# Building a Minibinder Interface on a Bacterial Cytoskeletal Protein, One Mutation Set at a Time

The surface this binder covers is mostly one face of a target helix, where valines alternate with charged and polar side chains. Beside the helix lie a short stretch of strand and the loops next to it, which add greasy side chains and exposed backbone. The target is a polymer-forming cytoskeletal protein from Parabacteroides, and the binder is a 94-residue minibinder.

Target sequence: MKQISNKRTIADVIYDGEQITLKGQVEIDSNTGQVKSVNGDVRLKDGVTFIGNFSMLGININDISYVKYRTDTSELVDEMVQAINNKTIEEA

Starting binder sequence: SIEEFSIDELIDLAKKDLRHIARLLLRIFKKTKSPEELKALVVKIYNNVKSEYSKFFDKLVERGEDPEEVEKERKKLFRALEKLLNKLKKEIDQ

A model of the two together, with the target as the first chain:
Amino acid sequence: MKQISNKRTIADVIYDGEQITLKGQVEIDSNTGQVKSVNGDVRLKDGVTFIGNFSMLGININDISYVKYRTDTSELVDEMVQAINNKTIEEA
Amino acid sequence: SIEEFSIDELIDLAKKDLRHIARLLLRIFKKTKSPEELKALVVKIYNNVKSEYSKFFDKLVERGEDPEEVEKERKKLFRALEKLLNKLKKEIDQ
């Protein structure tokens, strides 16, 4: 009998902030419900203007004219992760 | 208007970026990874921040800024980030 170990869930996410939107994927540990990783695109509030990428290891902004959004992006990624992790706590 | 960031502003942004992303990563992994593993991840973030912000200094030279002055300020960035990296490593050991 075969068993799958290390189960995990990949969810597509769109997470909106005041100035930017995150569109990507979140990897969730199936046993704990906690975020294991994130990755995706950073877009302006219009949801279509691509300005960079985010991951667990940082934020890549494509052009110096968009550098002003780096702090907003890092704060929004943290907020998204906390929201997911807190939902798991509430459901438990 | 379209304003460029000053070199000091870029350095400040880089420090904030390193601090914030490192603390996010620590929040996620503090209970599942050893101190040595956490330090390695923080070093990866540090290297990524250095690389990303170094590109903006390259852009300043492309736009006509004095290459010697830009290089001096790039080294100032690297020293500031290294100091913060060392502080973050100490926090992990505590």

On the target helix, Val67, Val77 and Val81 offer hydrophobic patches. Lys68 and Arg70 carry positive charge, Glu75 and Asp78 carry negative charge, and Thr71, Ser74, Gln82 and Asn85 are polar. Nearby, Met56, Leu57, Ile59, Ile61 and Ile64 supply more hydrophobic surface.

Everything here is computed, not measured: the complexes are predicted structures, and each design's effect on binding is judged from how well its predicted interface scores. Each design is compared with the parent, the best-ranked design so far. The first parent is the starting binder, whose predicted placement on the target is not reliable enough to read contacts from.

## 1. Glu52Arg

This mutation reverses the charge at position 52, on the binder's second helix. It is expected to hurt, and the starting binder remains the parent. Neither version has a dependable predicted placement, so there are no contacts to compare and the structure cannot explain the lower rank.

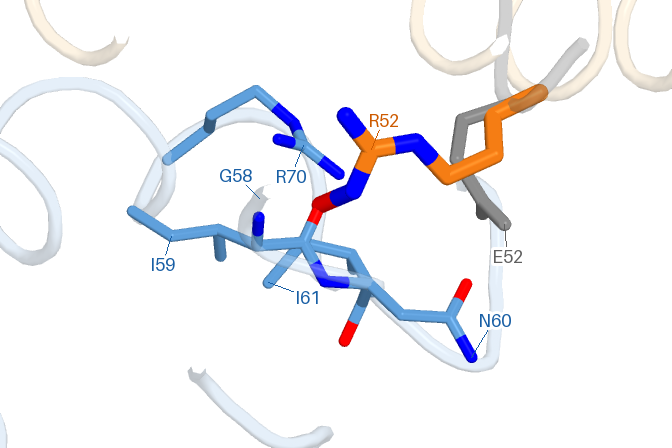
Close-up of Glu52Arg near target residues Arg70, Ile59 and Ile61, with the old side chain in gray, the new one in orange and the target in blue. Throughout, dashed lines are the polar contacts of just the one model drawn; the description keeps to bonds found in a majority of the models.

## 2. Phe5Tyr/Lys16Arg/Ile21Gln

Position 5 lies in the loop before the first helix, and positions 16 and 21 lie on that helix. The predicted effect of the three mutations together is strongly positive, and this design becomes the parent. The complex now has a readable interface. Tyr5 rests against target Lys68, Arg16 touches Thr71 and forms a salt bridge with Glu75, and Gln21 sits against Ile59 and Ser74. Arginine's positive charge plausibly suits Glu75, but the mutations arrive together, so none can be credited alone.

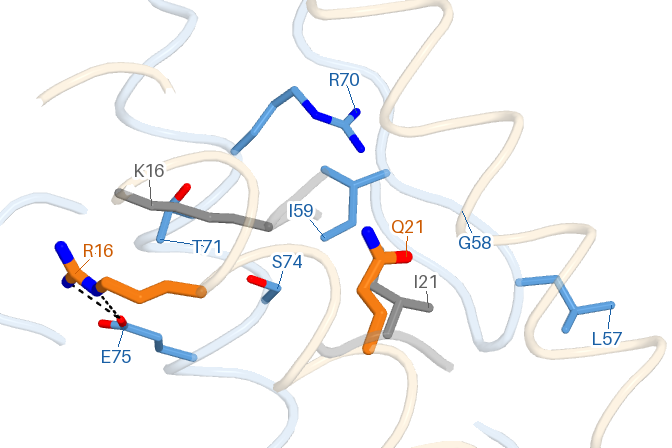
Close-up of Ile21Gln and Lys16Arg near target residues Ile59, Thr71, Ser74 and Glu75.

## 3. Arg23His/Ile28Val/Ile45Thr

Two of these mutations are on the first helix, and Ile45Thr is on the second. The combination ranks lower than the parent, which is kept. Arg23 has only a marginal contact with target Asp78, and His23 has no steady one. Val28 still meets Lys36 and Met56, as Ile28 does. At position 45, isoleucine's hydrophobic contact with Leu57 gives way to a hydrogen bond from the threonine side chain to that residue's backbone. Losing greasy surface at 28 and 45 may contribute, though the three effects cannot be separated.

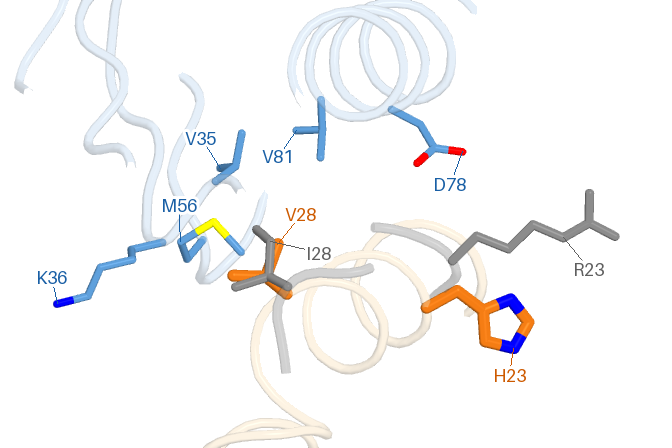
Close-up of Ile28Val and Arg23His near target residues Lys36, Met56 and Asp78.

## 4. Val49Ile

Position 49 is on the second helix, at the edge of the interface near target Arg70. Adding one carbon here is expected to hurt, so valine stays in the parent. Both side chains graze Arg70 equally lightly. The differences appear elsewhere: Leu13 and Arg16 lose their contacts with Thr71, while His20 gains a hydrogen bond to Glu75, Leu24 reaches Asp78 and Ile28 reaches Val81. The slightly bulkier side chain may shift the binder a little, but its own contacts do not account for the result.

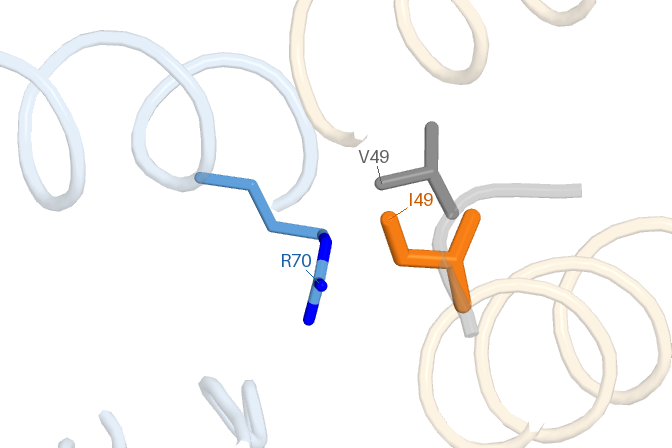
Close-up of Val49Ile beside target residue Arg70.

## 5. Ile2Trp/Leu24Val/Arg27Ile

Ile2 is in the leading loop, while Leu24 and Arg27 are on the first helix. Together the mutations have a strongly negative predicted effect, and the parent is unchanged. In the parent, Ile2 makes slight contact with Ser65, and Leu24 nestles against Val77 and Val81. Arg27 forms a salt bridge with Asp78 and both touches and hydrogen-bonds Gln82. The new design has no trustworthy placement. Isoleucine at 27 cannot pair with Asp78's charge, which is one likely factor among three changes.

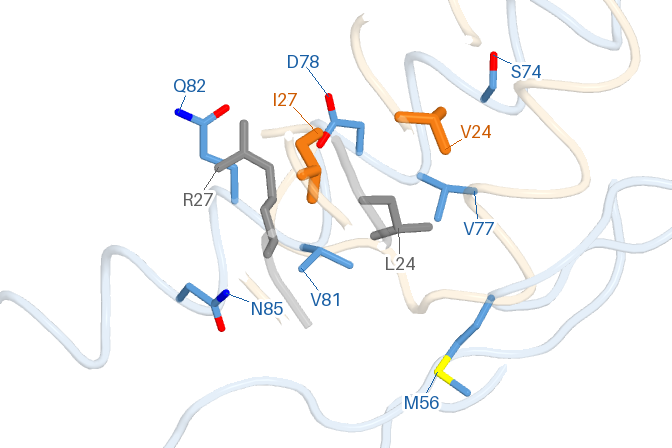
Close-up of Arg27Ile and Leu24Val laid onto the earlier design's pose, near target residues Val77, Asp78, Val81 and Gln82.

## 6. Phe29Tyr

This mutation adds a hydroxyl group to an aromatic ring on the first helix, facing target Met56. The design ranks higher than its parent and replaces it, so Tyr29 is carried forward. Phenylalanine and tyrosine both lie against Met56, and the one recorded gain is elsewhere, where Ile2 now meets Ile64. Tyrosine evidently keeps the hydrophobic contact, but the contacts give no clear reason for the improvement.

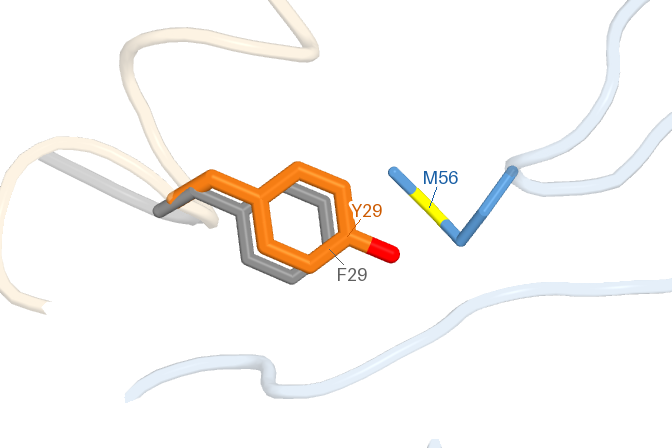
Close-up of Phe29Tyr against target residue Met56.

## 7. Asp17Glu

Position 17 is on the first helix, opposite target Arg70. Lengthening this acidic side chain is expected to hurt, and aspartate stays in the parent. Asp17 touches Arg70 and Thr71, forms a salt bridge with Arg70 and hydrogen-bonds Ser74. Glu17 keeps the salt bridge but loses both Thr71 and Ser74. Contacts elsewhere change in both directions: Tyr29 gains a hydrogen bond to the backbone of Lys36, for instance, while Arg27 loses its hydrogen bond to Gln82. The shorter acid probably fits this spot better, since the charge is the same.

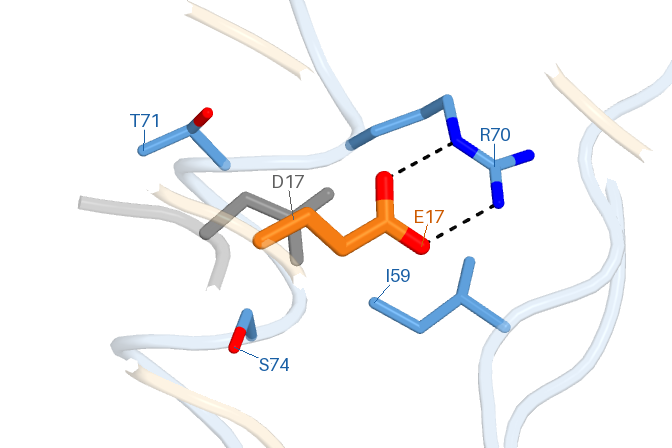
Close-up of Asp17Glu near target residues Arg70, Thr71 and Ser74.

## 8. Leu13Tyr/Leu24Lys/Phe56Ala

The first two mutations are on the first helix and the third is on the second. This design ranks far lower, and the parent stands. Beforehand, Leu13 lies against Thr71 and also hydrogen-bonds it through the binder's backbone, Leu24 fills in against Met56, Val77 and Val81, and Phe56 covers Ile64. Afterward, no reliable placement remains. Putting a charged lysine among those hydrophobic residues is a plausible cause, but the other two mutations may matter as much.

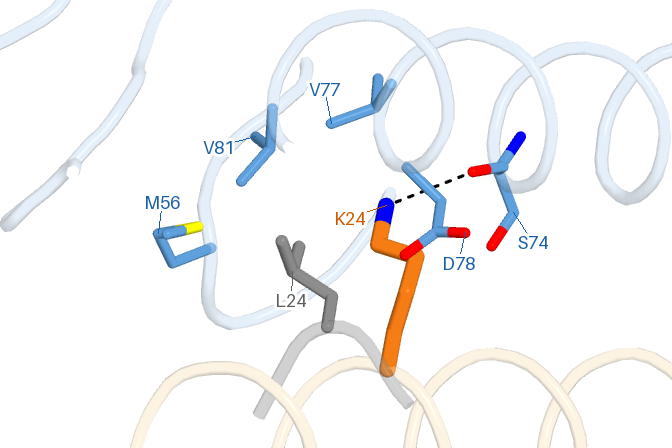
Close-up of Leu24Lys near target residues Met56, Val77 and Val81.

## 9. Tyr53Arg

Tyr53, on the second helix, lies close to target Val67 and Thr71, though its contact with them is slight. Replacing it with arginine has a strongly negative predicted effect, and tyrosine is retained. The arginine version has no dependable placement, a large change for a residue that appears to do so little. One possible reason is that a positive charge is unwelcome near the target's own Arg70.

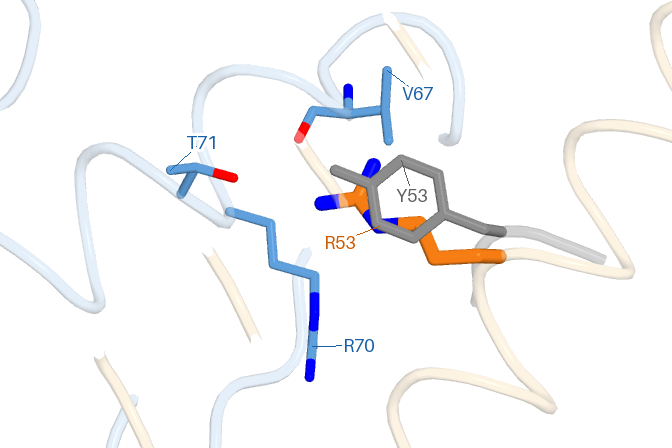
Close-up of Tyr53Arg laid onto the earlier design's pose, near target residues Val67, Arg70 and Thr71.

## 10. His20Phe/Asn48Leu/Glu52His

His20 is on the first helix, and Asn48 and Glu52 are on the second. The three mutations together are expected to hurt badly, and none is carried forward. In the parent, His20 rests on Ser74 and Glu75 and hydrogen-bonds Asp78, Asn48 hydrogen-bonds Arg70, and Glu52 lies against Arg70. The new design has no confident placement to compare. Exchanging polar side chains for greasy ones beside polar and charged target residues may be part of the cause, but the contributions cannot be divided.

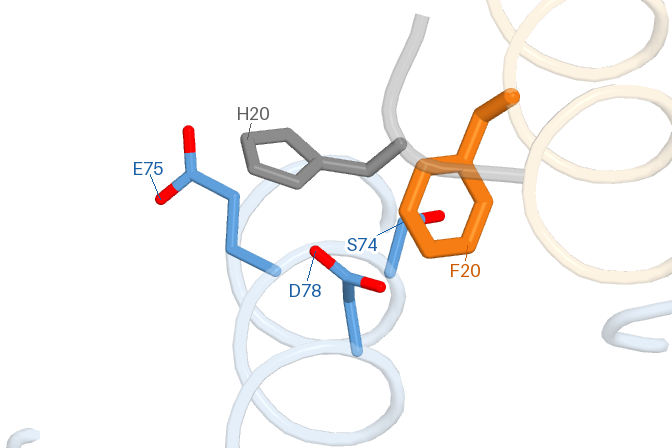
Close-up of His20Phe near target residues Ser74, Glu75 and Asp78.

## 11. Gln21Ala/Tyr29Ala/Asn48Pro

Two side chains on the first helix are cut back to alanine, and a proline enters the second helix. The predicted effect is strongly negative, leaving the parent in place. What is at stake is Gln21's contact with Ile59 and Ser74, Tyr29's with Met56, and Asn48's hydrogen bond to Arg70. None can be traced in the new design, which lacks a reliable placement. Proline tends to disrupt helices, so it is a strong suspect, but not an isolated one.

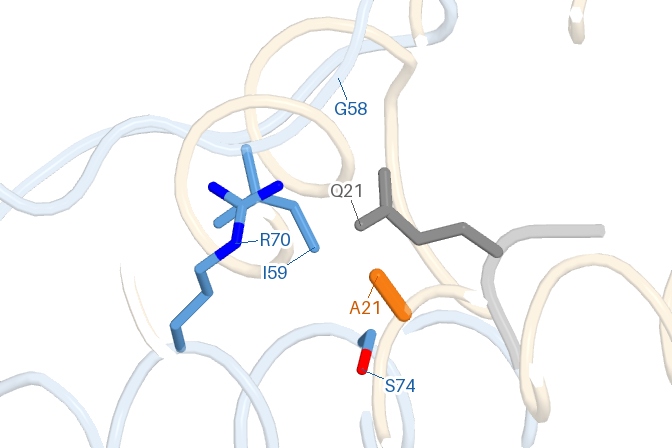
Close-up of Gln21Ala laid onto the earlier design's pose, near target residues Ile59 and Ser74.

## 12. Leu13Tyr/Arg23Asn/Ile28Met

All three mutations fall on the first helix. The design ranks far lower than the parent, which does not change. This time the contacts can still be read. Tyr13 moves its side-chain contact from Thr71 to Lys68, while the backbone hydrogen bond to Thr71 survives. Met28 keeps Met56, gives up Lys36 and adds Val35 and Val81. Asn23 only grazes Asp78, where Arg23 forms a salt bridge. Losing that charge pair is a reasonable partial explanation, though the mutations are not tested separately here.

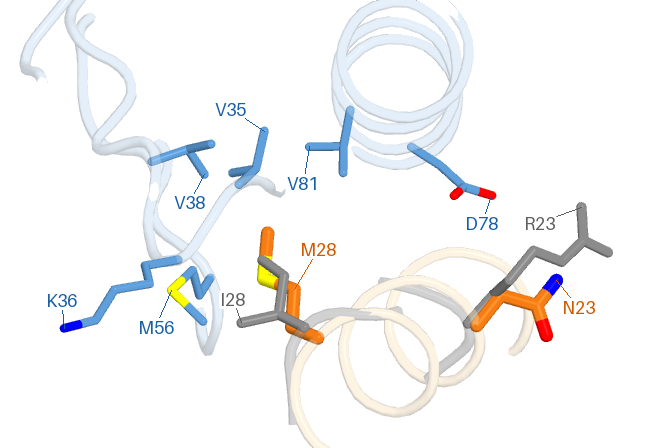
Close-up of Ile28Met and Arg23Asn near target residues Val35, Met56, Asp78 and Val81.

## 13. Lys55Arg

This mutation keeps the positive charge at position 55, on the second helix near the target loop. It is expected to hurt, so the parent keeps lysine. Lys55 makes only a glancing contact with Ile64. Arg55 appears to do more, touching Ile64 and hydrogen-bonding the backbone of Ile61 and Asn62, while Tyr53 gains contact with Arg70. The contacts therefore do not explain the lower rank, and a longer list of them does not guarantee a better prediction.

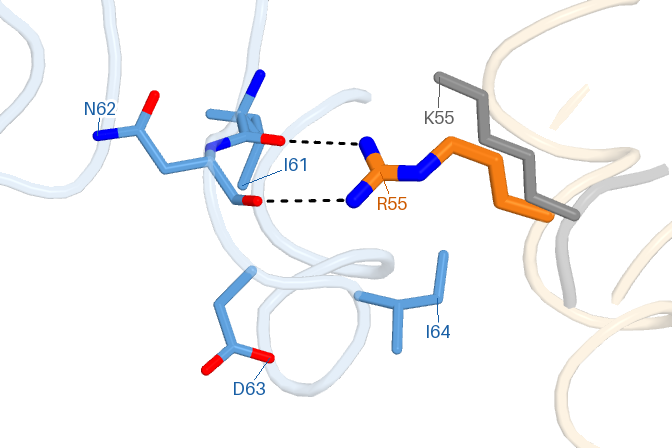
Close-up of Lys55Arg near target residues Ile61, Asn62 and Ile64.

## 14. Tyr5Phe

Here the loop residue at position 5 loses its hydroxyl group and returns to the starting binder's phenylalanine. The design ranks lower, and Tyr5 stays. Both rings lie against target Lys68, and Tyr53 even gains contact with Arg70 and a hydrogen bond to Thr71. Tyrosine's extra polarity may suit this exposed, charged neighborhood, although no lost contact shows it directly.

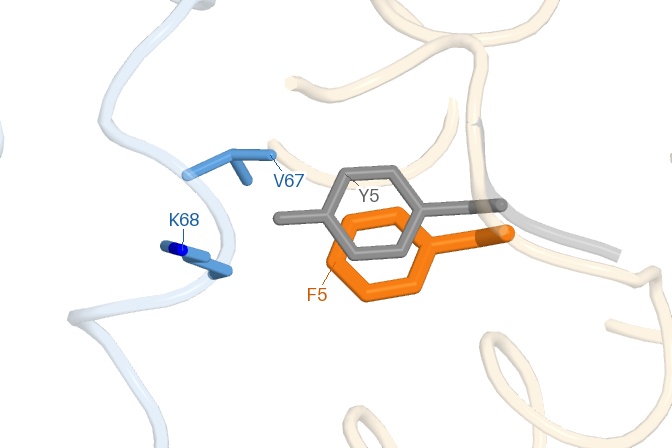
Close-up of Tyr5Phe near target residues Val67 and Lys68.

## 15. His20Ala

Position 20, on the first helix, faces target Ser74, Glu75 and Asp78. Trimming histidine to alanine has a strongly positive predicted effect, and this design becomes the new parent. Alanine still touches Ser74 and Glu75 but gives up the hydrogen bond to Asp78, and Asp17 no longer rests against Arg70. The gain comes despite fewer contacts, perhaps because a small side chain fits more easily between the two helices.

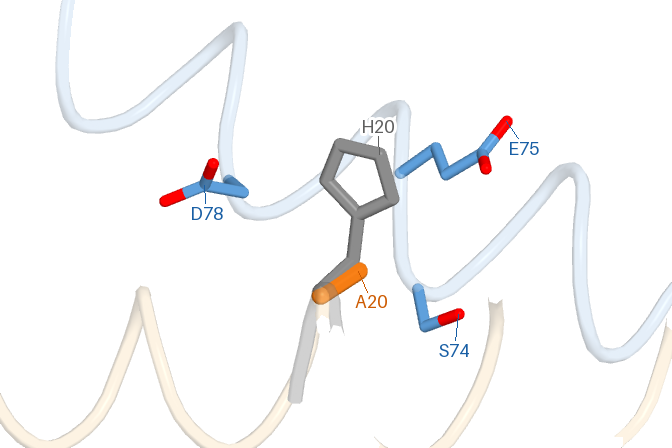
Close-up of His20Ala near target residues Ser74, Glu75 and Asp78.

## 16. Phe56Tyr

Phe56, on the second helix, covers target Ile64 and Val67. Adding a hydroxyl group to the ring leaves the predicted rank about the same, so the parent keeps phenylalanine. Tyr56 holds on to Val67 but loses Ile64. An aromatic ring seems to be tolerated here in either form, with no visible benefit from the added polarity.

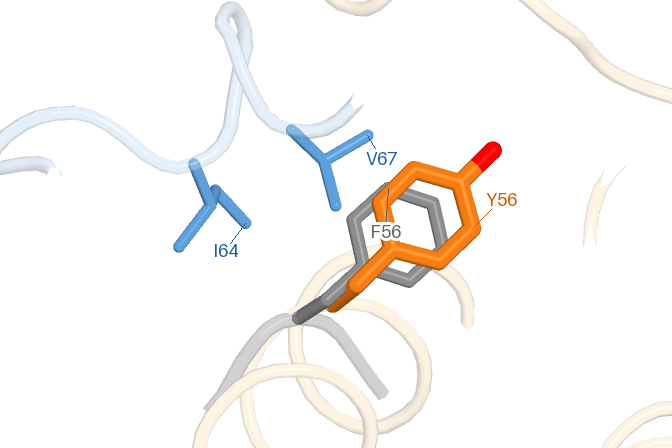
Close-up of Phe56Tyr near target residues Ile64 and Val67.

## 17. Arg27Tyr

This mutation replaces a charged side chain on the first helix with an aromatic one. It is expected to hurt severely, and Arg27 is kept. Arginine forms a salt bridge with Asp78, hydrogen-bonds Gln82 and lies along Val81 and Gln82. Tyrosine touches Val81, Gln82 and Asn85 but has neither polar interaction. Additional contacts by Leu24 and Tyr53 do not rescue the rank, while Lys59 loses Ile64. The missing positive charge opposite Asp78 is the likeliest reason.

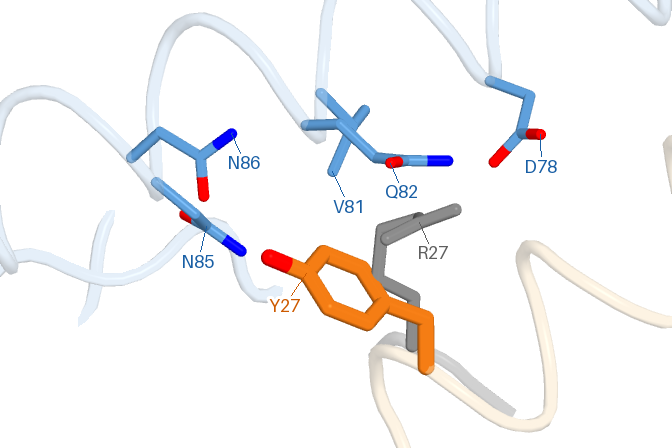
Close-up of Arg27Tyr near target residues Asp78, Val81, Gln82 and Asn85.

## 18. Lys59Leu

Lys59 sits toward the end of the second helix, with its side chain against target Ile64. Swapping it for leucine, a seemingly natural partner for isoleucine, ranks lower, and the parent keeps lysine. Leu59 touches the same residue, so the contacts do not explain the drop. Lysine's charge may be useful at what looks like the interface's rim.

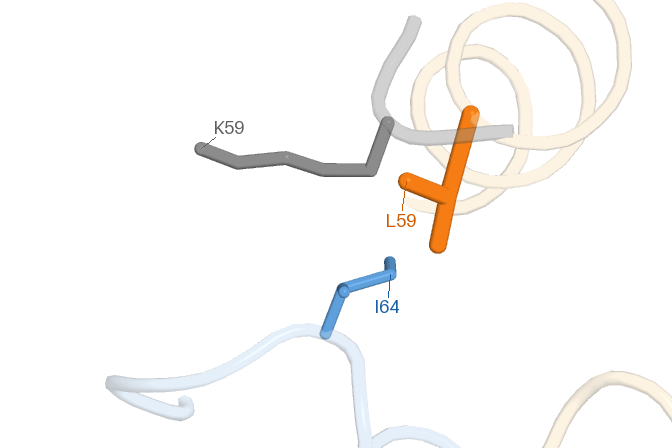
Close-up of Lys59Leu beside target residue Ile64.

## 19. Glu52Lys

Position 52, on the second helix, faces target Arg70 and the loop beside it. Reversing its charge is expected to hurt, and glutamate remains in place. Glu52 forms a salt bridge with Arg70, lies against it and hydrogen-bonds the backbone of Ile61. Lys52 still touches Arg70 and gains a hydrogen bond to Asn62, and Leu10, Leu24 and Tyr53 pick up contacts too. Even so, two positive charges now face each other, which probably outweighs those gains.

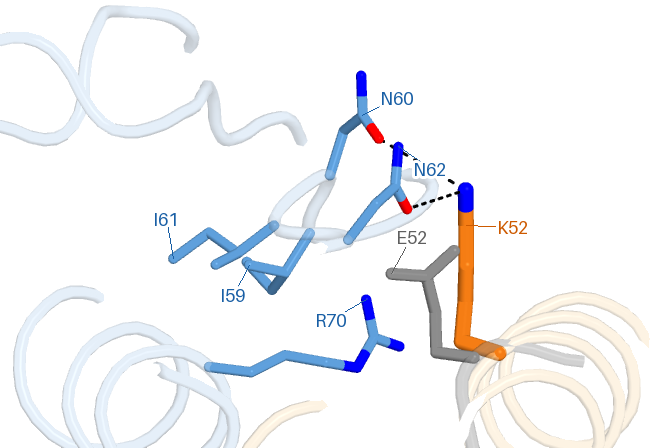
Close-up of Glu52Lys near target residues Arg70, Ile61 and Asn62.

## The best-ranked design

The highest-ranked design is the one that introduces His20Ala. It differs from the starting binder by Phe5Tyr, Lys16Arg, His20Ala, Ile21Gln and Phe29Tyr, ranks far higher, and has a confident predicted interface.

Final binder sequence: SIEEYSIDELIDLAKRDLRAQARLLLRIYKKTKSPEELKALVVKIYNNVKSEYSKFFDKLVERGEDPEEVEKERKKLFRALEKLLNKLKKEIDQ

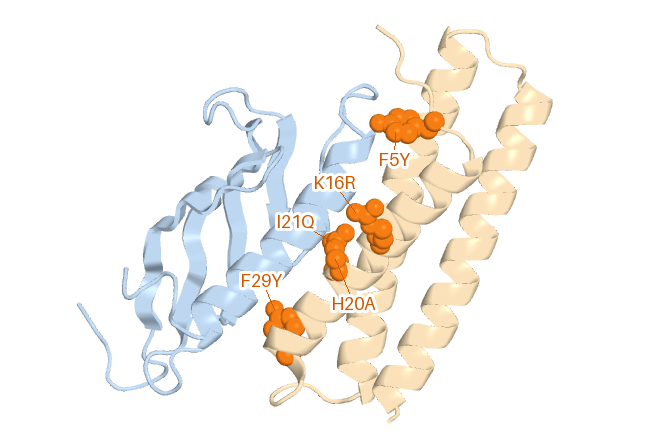
The whole final complex, with the target in pale blue, the binder in pale orange and the side chains that differ from the start as orange spheres.

## What this target wants from a binder

The predictions favor a first helix that matches the target helix charge for charge. Arg27 opposite Asp78 has the clearest support, because replacing it alone with tyrosine ranks far lower. Arg16 facing Glu75 and Arg23 facing Asp78 follow the same logic, but they were changed only alongside other positions. Acids belong opposite Arg70: aspartate is preferred to glutamate at 17, and glutamate at 52 ranks above lysine.

Between these charges, position 20 favors a small alanine over histidine. Leu13, Leu24 and Ile28 supply hydrophobic contact, and the designs that change them rank lower, though always in combination. Gln21 and Asn48 suit polar surroundings, with the same caution.

Aromatic residues frame the site. Tyrosine is favored over phenylalanine at 5 and 29, either ring serves at 56, and Tyr53 should not become arginine. Val49, Lys55 and Lys59 are best left alone, even though their contacts do not show why.

What to avoid is positive charge facing Arg70, loss of the charge partner for Asp78, and, more tentatively, a charged residue in the valine patch or proline within a helix. Counting contacts is also a poor guide: several designs gain them and still rank lower, while His20Ala loses some and ranks far higher.